Scientist: A tryptophan just before the target's closing proline is the most distinctive residue of this site. The target is a RelE/ParE family toxin from a type II toxin-antitoxin system of Pseudomonadota, and the binder is a nanobody, with each chain numbered sequentially.

The target is: MRLVWSAMARNDRLRIMTVVAQDNPAAAVALDEAFRDKARRAARNPRLYKPGRCIETHEIVVTPNYVMIYQVQEDEVEILRILHARQQWP

The starting nanobody is: QVQLVESGGGLVQAGGSLKVSCAASGRTYSHGFLAWFRQAPGKEREFVSGILYSGSTLYADSVKGRFTISRDNTKNTVSLQMDSLKPEDTAVYYCAAGLLIRFFGGERIEVDYWGQGTQVTVSS

This is the structural model for those sequences.
Amino acid sequence: MRLVWSAMARNDRLRIMTVVAQDNPAAAVALDEAFRDKARRAARNPRLYKPGRCIETHEIVVTPNYVMIYQVQEDEVEILRILHARQQWP
Amino acid sequence: QVQLVESGGGLVQAGGSLKVSCAASGRTYSHGFLAWFRQAPGKEREFVSGILYSGSTLYADSVKGRFTISRDNTKNTVSLQMDSLKPEDTAVYYCAAGLLIRFFGGERIEVDYWGQGTQVTVSS
């Protein structure tokens, strides 16, 4: 299926990358690659990851600190948000 | 950028019907939960109705049986058909897009985008 990143997910990704890179640029790159790779895996197999807290979505645990939320649409997998563990949910 | 634009508000007599609609700008808008909220003068904004991408619906108790939400994914629109209107339905109606989150204590709506609102006035 086609992989799409929502506007908010792209902003989440940029924000996380910016913050992590200040402390550890190599860890920031590795984390961003994990976001990309797991998103691509979800697009190849949309049912791979379990349903999430958000209704009609799936959650990808990328690390203990980061979760991606995606939705399966007609012919697309859309990454809706990247969230820090639930203490950071707005 | 995602924009939500409401239309269809106006003045109607009690017992009448009105339909409000909301269009998302562009074709990249595809949030999982679209909703209507309303705010009467001097009151807090309250949930009215919502609809998931699948078409599954949710209604506030005060509007069940009178209001019908629908979405058209081809046109990127969500609509609220309001029948048997009462003066207490008078409010600014806001379109919203976001996520529906299930917790032990119930459900929460996390709104990512708000529309500017459309006025609905129900006269006696």

Colleague: Every structure and binding effect we discuss is computed, not measured. Each step is compared with the reference, the best design so far. Initially that is the starting nanobody, which has no reliable modelled position on the target.

Scientist: What does L to S at binder position 52, in CDR2, do?

Colleague: Predicted affinity falls. A hydrophobic side chain becomes small and polar, but neither design is placed reliably enough to explain the loss.

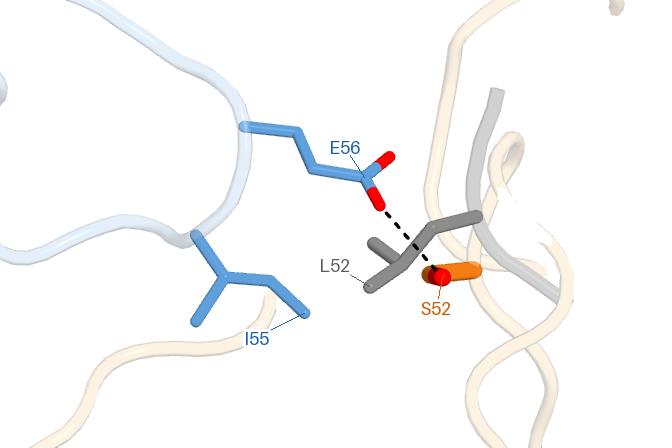
L to S at position 52, with the old side chain gray, the new one orange, and target I55 and E56 blue. Here and below, any dashes link polar atoms that lie close in one sampled model; a bond that most other predictions lack is treated as absent in the text.

Scientist: And S to D at position 30 in CDR1, with L to F at position 99 in CDR3?

Colleague: Predicted affinity is about the same, and the reference stays. The pair adds a negative charge and an aromatic ring, but the interface remains uncertain.

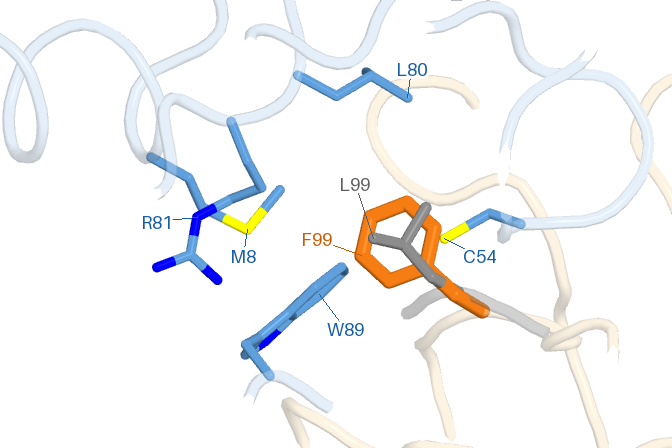
L to F at position 99, with target M8, C54, L80, R81 and W89.

Scientist: What about T to L at position 28 in CDR1, with L to H at position 52?

Colleague: That is a poorer predicted binder. There are no trustworthy contacts to interpret, and either mutation could be responsible.

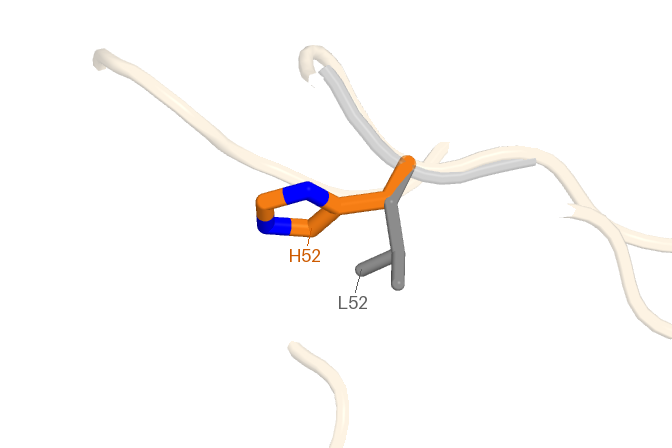
L to H at position 52, with the old binder laid onto the new pose.

Scientist: How about G to D at position 32 in CDR1, with L to F at position 100 in CDR3?

Colleague: It is predicted to bind more weakly. Both residues grow, but with the binder's placement still unresolved, the cause is unclear.

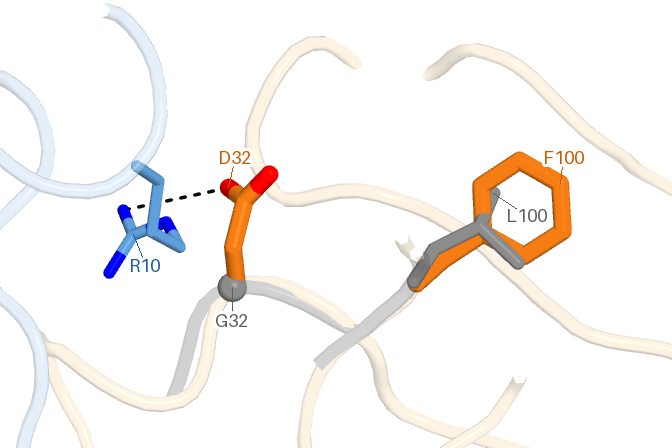
G to D at position 32 and L to F at position 100, with target R10 and the old binder laid onto the new pose.

Scientist: And G to P at position 32, alone?

Colleague: Predicted affinity rises, and this becomes the reference. The binder now adopts a well-defined pose, with its P32 against target T57, Q71 and L80. Proline restricts the backbone and offers a nonpolar ring, so it may both shape CDR1 and fill space that glycine cannot.

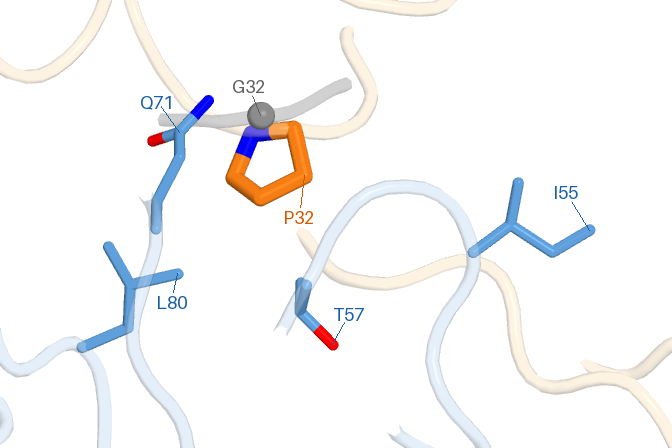
G to P at position 32, with target I55, T57, Q71 and L80.

Scientist: In CDR3, what about R to E at position 102 with E to I at position 107?

Colleague: Predicted affinity holds roughly steady, and neither is kept. Binder residue 102 loses a backbone hydrogen bond to target R53 but still rests on target I55, while binder residue 107 loses its glancing contact with that isoleucine. Neither original charge seems essential.

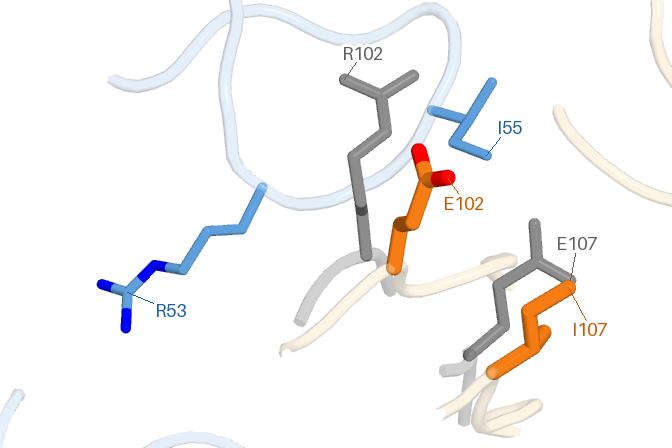
R to E at position 102 and E to I at position 107, with target R53 and I55.

Scientist: What happens with L to R at position 52?

Colleague: The design is predicted to bind far more weakly. Binder L52 lies against target I55 and E56, whereas the arginine variant has no dependable pose. Despite the nearby glutamate, this spot probably suits a compact hydrophobic group better than a long, charged one.

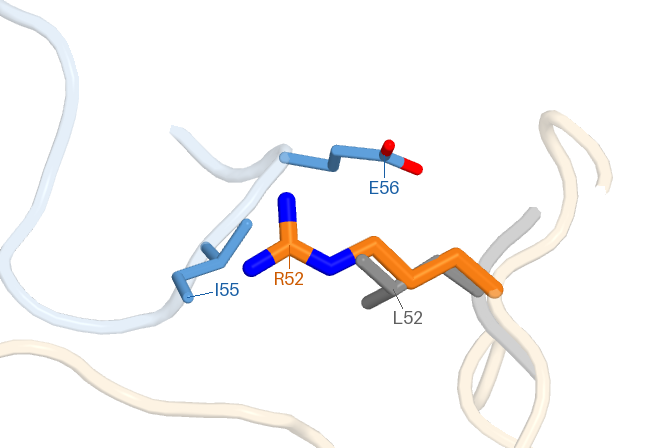
L to R at position 52, with target I55 and E56 and the variant laid onto the earlier pose.

Scientist: And R to Q at position 27 in CDR1, with R to Y at position 102?

Colleague: Predicted affinity falls sharply. In the reference, binder R27 forms a salt bridge with target E76 and touches target V4, though it lies near the like charge of target R2. Binder R102 meets target R53 and I55. The variant cannot be placed reliably. Losing the salt bridge may matter, but this step doesn't separate the mutations.

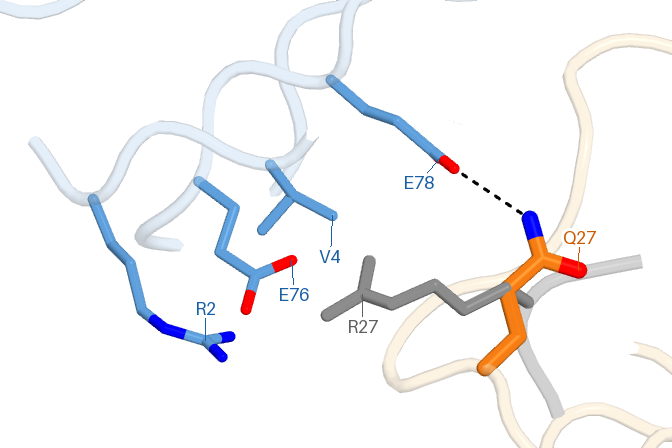
R to Q at position 27, with target R2, V4, E76 and E78.

Scientist: What about S to H at position 54 in CDR2, with D to L at position 112 in CDR3?

Colleague: It is a much poorer predicted binder. Binder S54 hydrogen-bonds to target E56, and binder D112 forms a salt bridge with target R81. With both replaced, the pose becomes uncertain. Histidine may be too bulky, and leucine cannot pair with a charge.

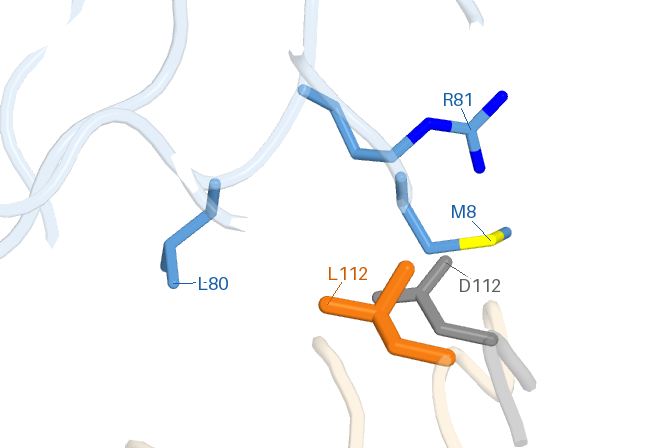
D to L at position 112, with target M8, L80 and R81.

Scientist: How do H to Y at position 31 in CDR1 and I to F at position 101 in CDR3 fare?

Colleague: The design is predicted to bind more tightly and becomes the reference. Binder H31 only grazes target Q71 and L80, whereas tyrosine settles against that leucine. Binder F101 keeps the isoleucine's contacts with target C54 and W89, the tryptophan you mention, and adds target R53 and P90. Binder D112 also gains contact with target M8. The larger rings plausibly cover more nonpolar surface, though neither can be credited alone.

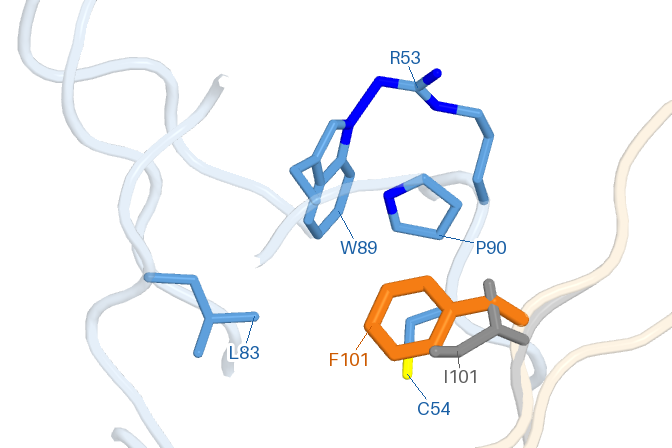
I to F at position 101, with target R53, C54, L83, W89 and P90.

Scientist: And L to Y at position 99?

Colleague: Predicted affinity falls. Leucine touches target C54, and tyrosine also reaches target L80 and W89. However, binder Y31 loses target L80, and binder D112 loses target M8, so the ring may gain its contacts at its neighbours' expense.

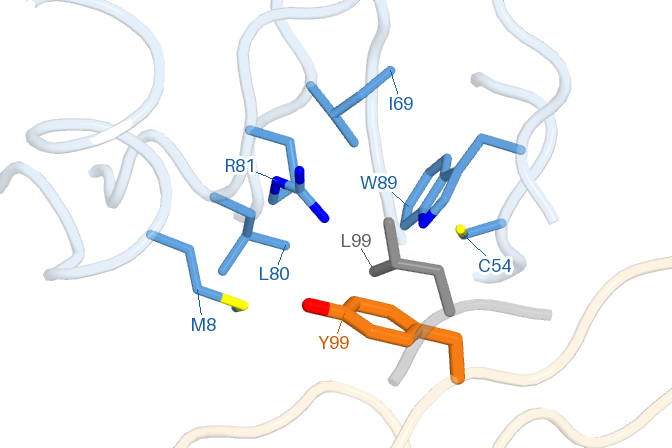
L to Y at position 99, with target M8, C54, I69, L80, R81 and W89.

Scientist: What does L to I at position 100 do?

Colleague: Predicted affinity is essentially unchanged, so leucine stays. Both residues lie against target I55 and form a backbone-to-backbone hydrogen bond with it, which probably depends little on side-chain branching.

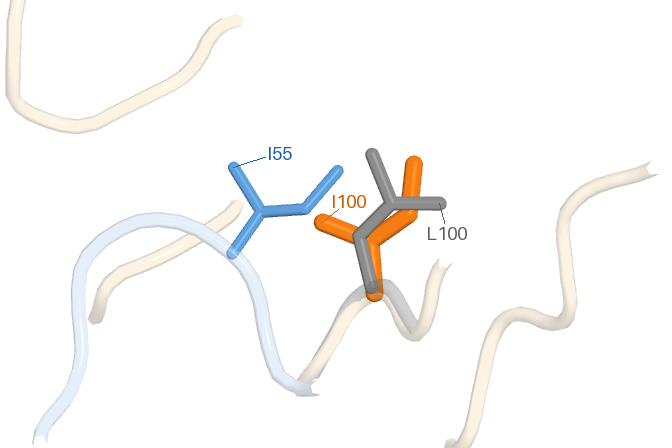
L to I at position 100, with target I55.

Scientist: And L to I at position 99?

Colleague: That is predicted to bind more weakly. Both residues touch target C54, so the contacts don't explain the difference.

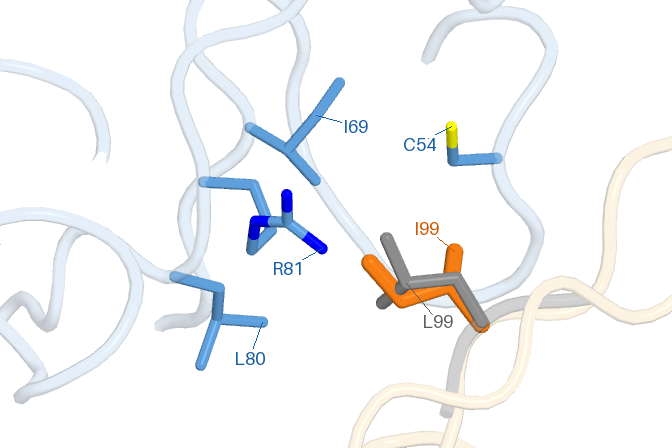
L to I at position 99, with target C54, I69, L80 and R81.

Scientist: What about D to V at position 112?

Colleague: Predicted affinity falls steeply. Valine keeps the contact with target M8 but loses the salt bridge to target R81. Binder P32 also loses target T57, and binder Y113 loses target M8. Binder E110 now pairs with target R81 and binder F103 meets target W89, yet these don't compensate. The negative charge seems to be needed at position 112 itself.

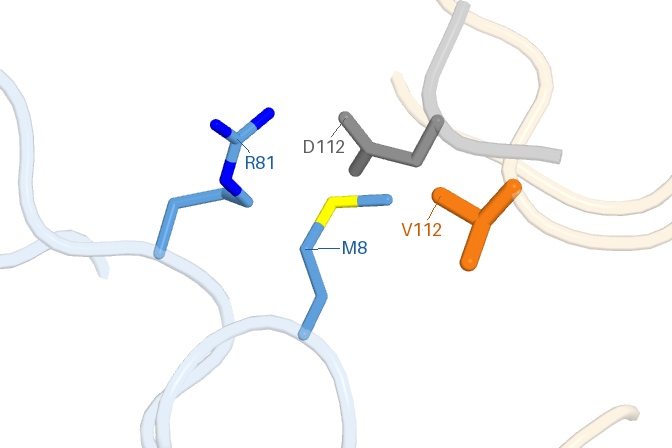
D to V at position 112, with target M8 and R81.

Scientist: And P to E at position 32, with Y to N at position 53 in CDR2?

Colleague: This is a far poorer predicted binder. In the reference, binder P32 sits on target T57, Q71 and L80, and binder Y53 makes a backbone hydrogen bond to target E56. The variant has no convincing placement, consistent with proline supporting the pose, though both mutations may contribute.

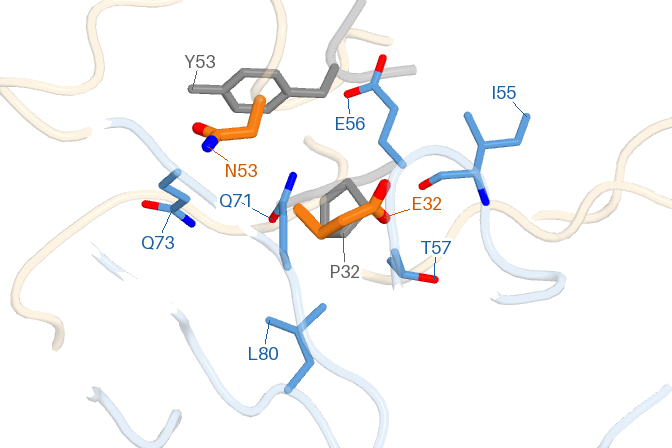
P to E at position 32 and Y to N at position 53, with target I55, E56, T57, Q71, Q73 and L80.

Scientist: What happens with E to L at position 110, in CDR3?

Colleague: It is predicted to bind much more tightly and becomes the reference. Glutamate makes no lasting contact, whereas leucine rests on target L83, and binder R108 now reaches target P90. Pairing two leucines probably buries hydrophobic surface that the charged side chain leaves unused.

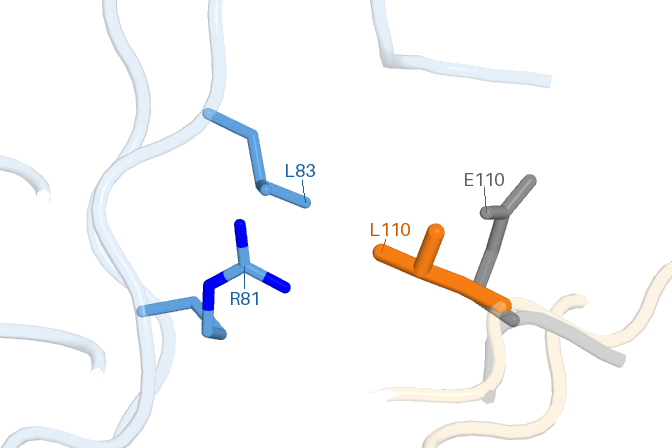
E to L at position 110, with target R81 and L83.

Scientist: How about L to V at position 52, with Y to S at position 53?

Colleague: Predicted affinity falls. The shorter valine keeps target E56 but loses target I55. Serine retains the backbone hydrogen bond to target E56 and adds another bond to it, but gives up tyrosine's packing and hydrogen bond with target Q73. The lost reach apparently outweighs that gain.

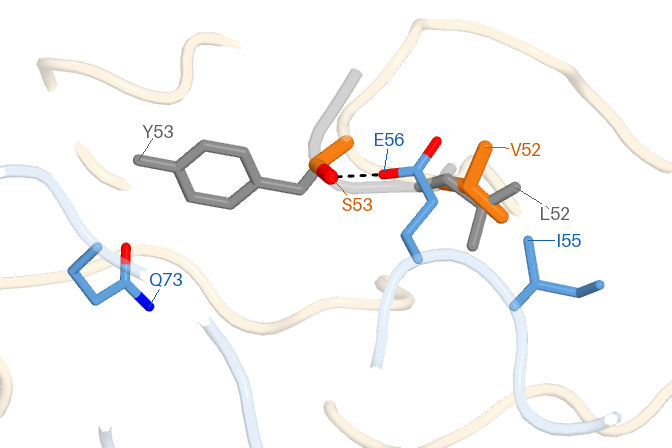
L to V at position 52 and Y to S at position 53, with target I55, E56 and Q73.

Scientist: And R to A at position 27, with L to N at position 52?

Colleague: The design is predicted to bind much more weakly. In this reference, binder R27 forms a salt bridge with target E78, while alanine finds no stable partner. Asparagine keeps target E56 but loses target I55, and binder Y29 loses target Q73. Both lost charge pairing and lost packing may contribute.

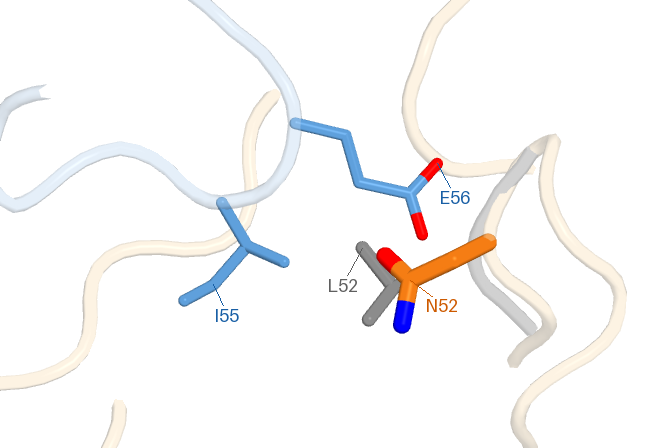
L to N at position 52, with target I55 and E56.

Scientist: What does L to G at position 99 do?

Colleague: It gives a much poorer predicted binder. Where leucine sits against target C54, glycine only brushes target C54 and W89, and the binder shifts. Binder F101 and R108 lose target P90, and binder Y29 loses target Q73. Binder R27 gains target V4 and a salt bridge with target E76, but nears the positive target R2. Leucine may act as a support that keeps the loops in place.

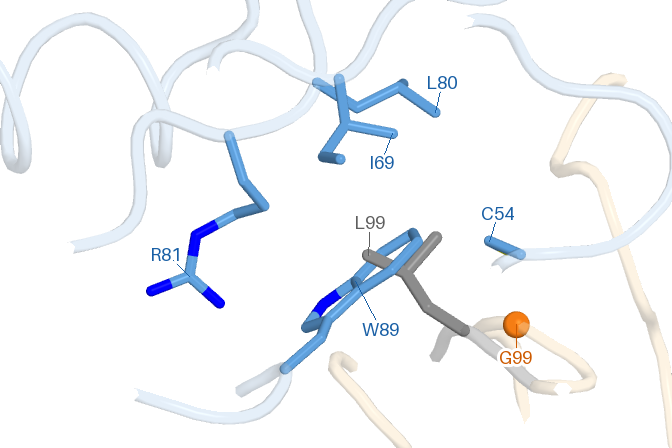
L to G at position 99, with target C54, I69, L80, R81 and W89.

Scientist: Which design is best overall?

Colleague: The one combining H to Y at position 31, G to P at position 32, I to F at position 101 and E to L at position 110. It is a far better predicted binder than the start, with a confidently modelled interface.

Its sequence is: QVQLVESGGGLVQAGGSLKVSCAASGRTYSYPFLAWFRQAPGKEREFVSGILYSGSTLYADSVKGRFTISRDNTKNTVSLQMDSLKPEDTAVYYCAAGLLFRFFGGERILVDYWGQGTQVTVSS

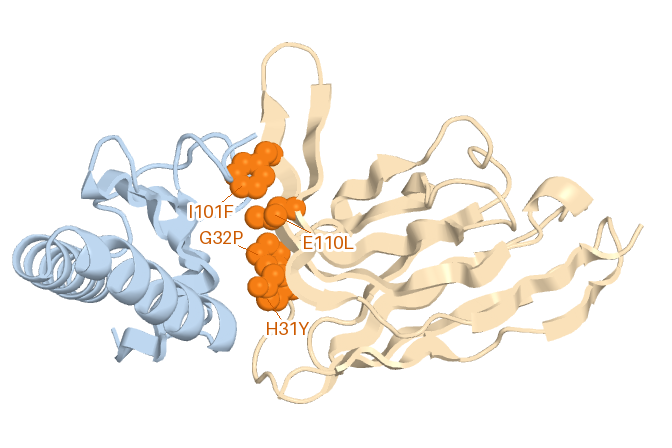
The whole final complex, with the target pale blue, the binder pale orange, and side chains that differ from the start as orange spheres.

Scientist: So what does this target want from a binder?

Colleague: The predictions favor well-fitted nonpolar contacts alongside specific polar ones. The clearest gains come from binder P32 against target T57, Q71 and L80, and binder L110 against target L83. Binder Y31 and F101 are favored as a pair, the first on target L80 and the second around target W89. Leucine is preferred at binder position 52, against target I55, and at binder position 99, against target C54.

Among the polar contacts, the salt bridge from binder D112 to target R81 has the firmest support. The predictions also favor keeping binder R27 near the target's glutamates, binder Y53 on target Q73 and binder S54 on target E56, although that evidence comes from paired mutations. Binder position 100 bonds through its backbone and accepts leucine or isoleucine.

They argue against polar or charged residues at binder position 52, against glycine, isoleucine or tyrosine at 99, and against trading the aspartate at 112 for a hydrophobic residue. Hydrophobic bulk is favored where it meets uncovered nonpolar surface without displacing a neighbour or breaking a salt bridge.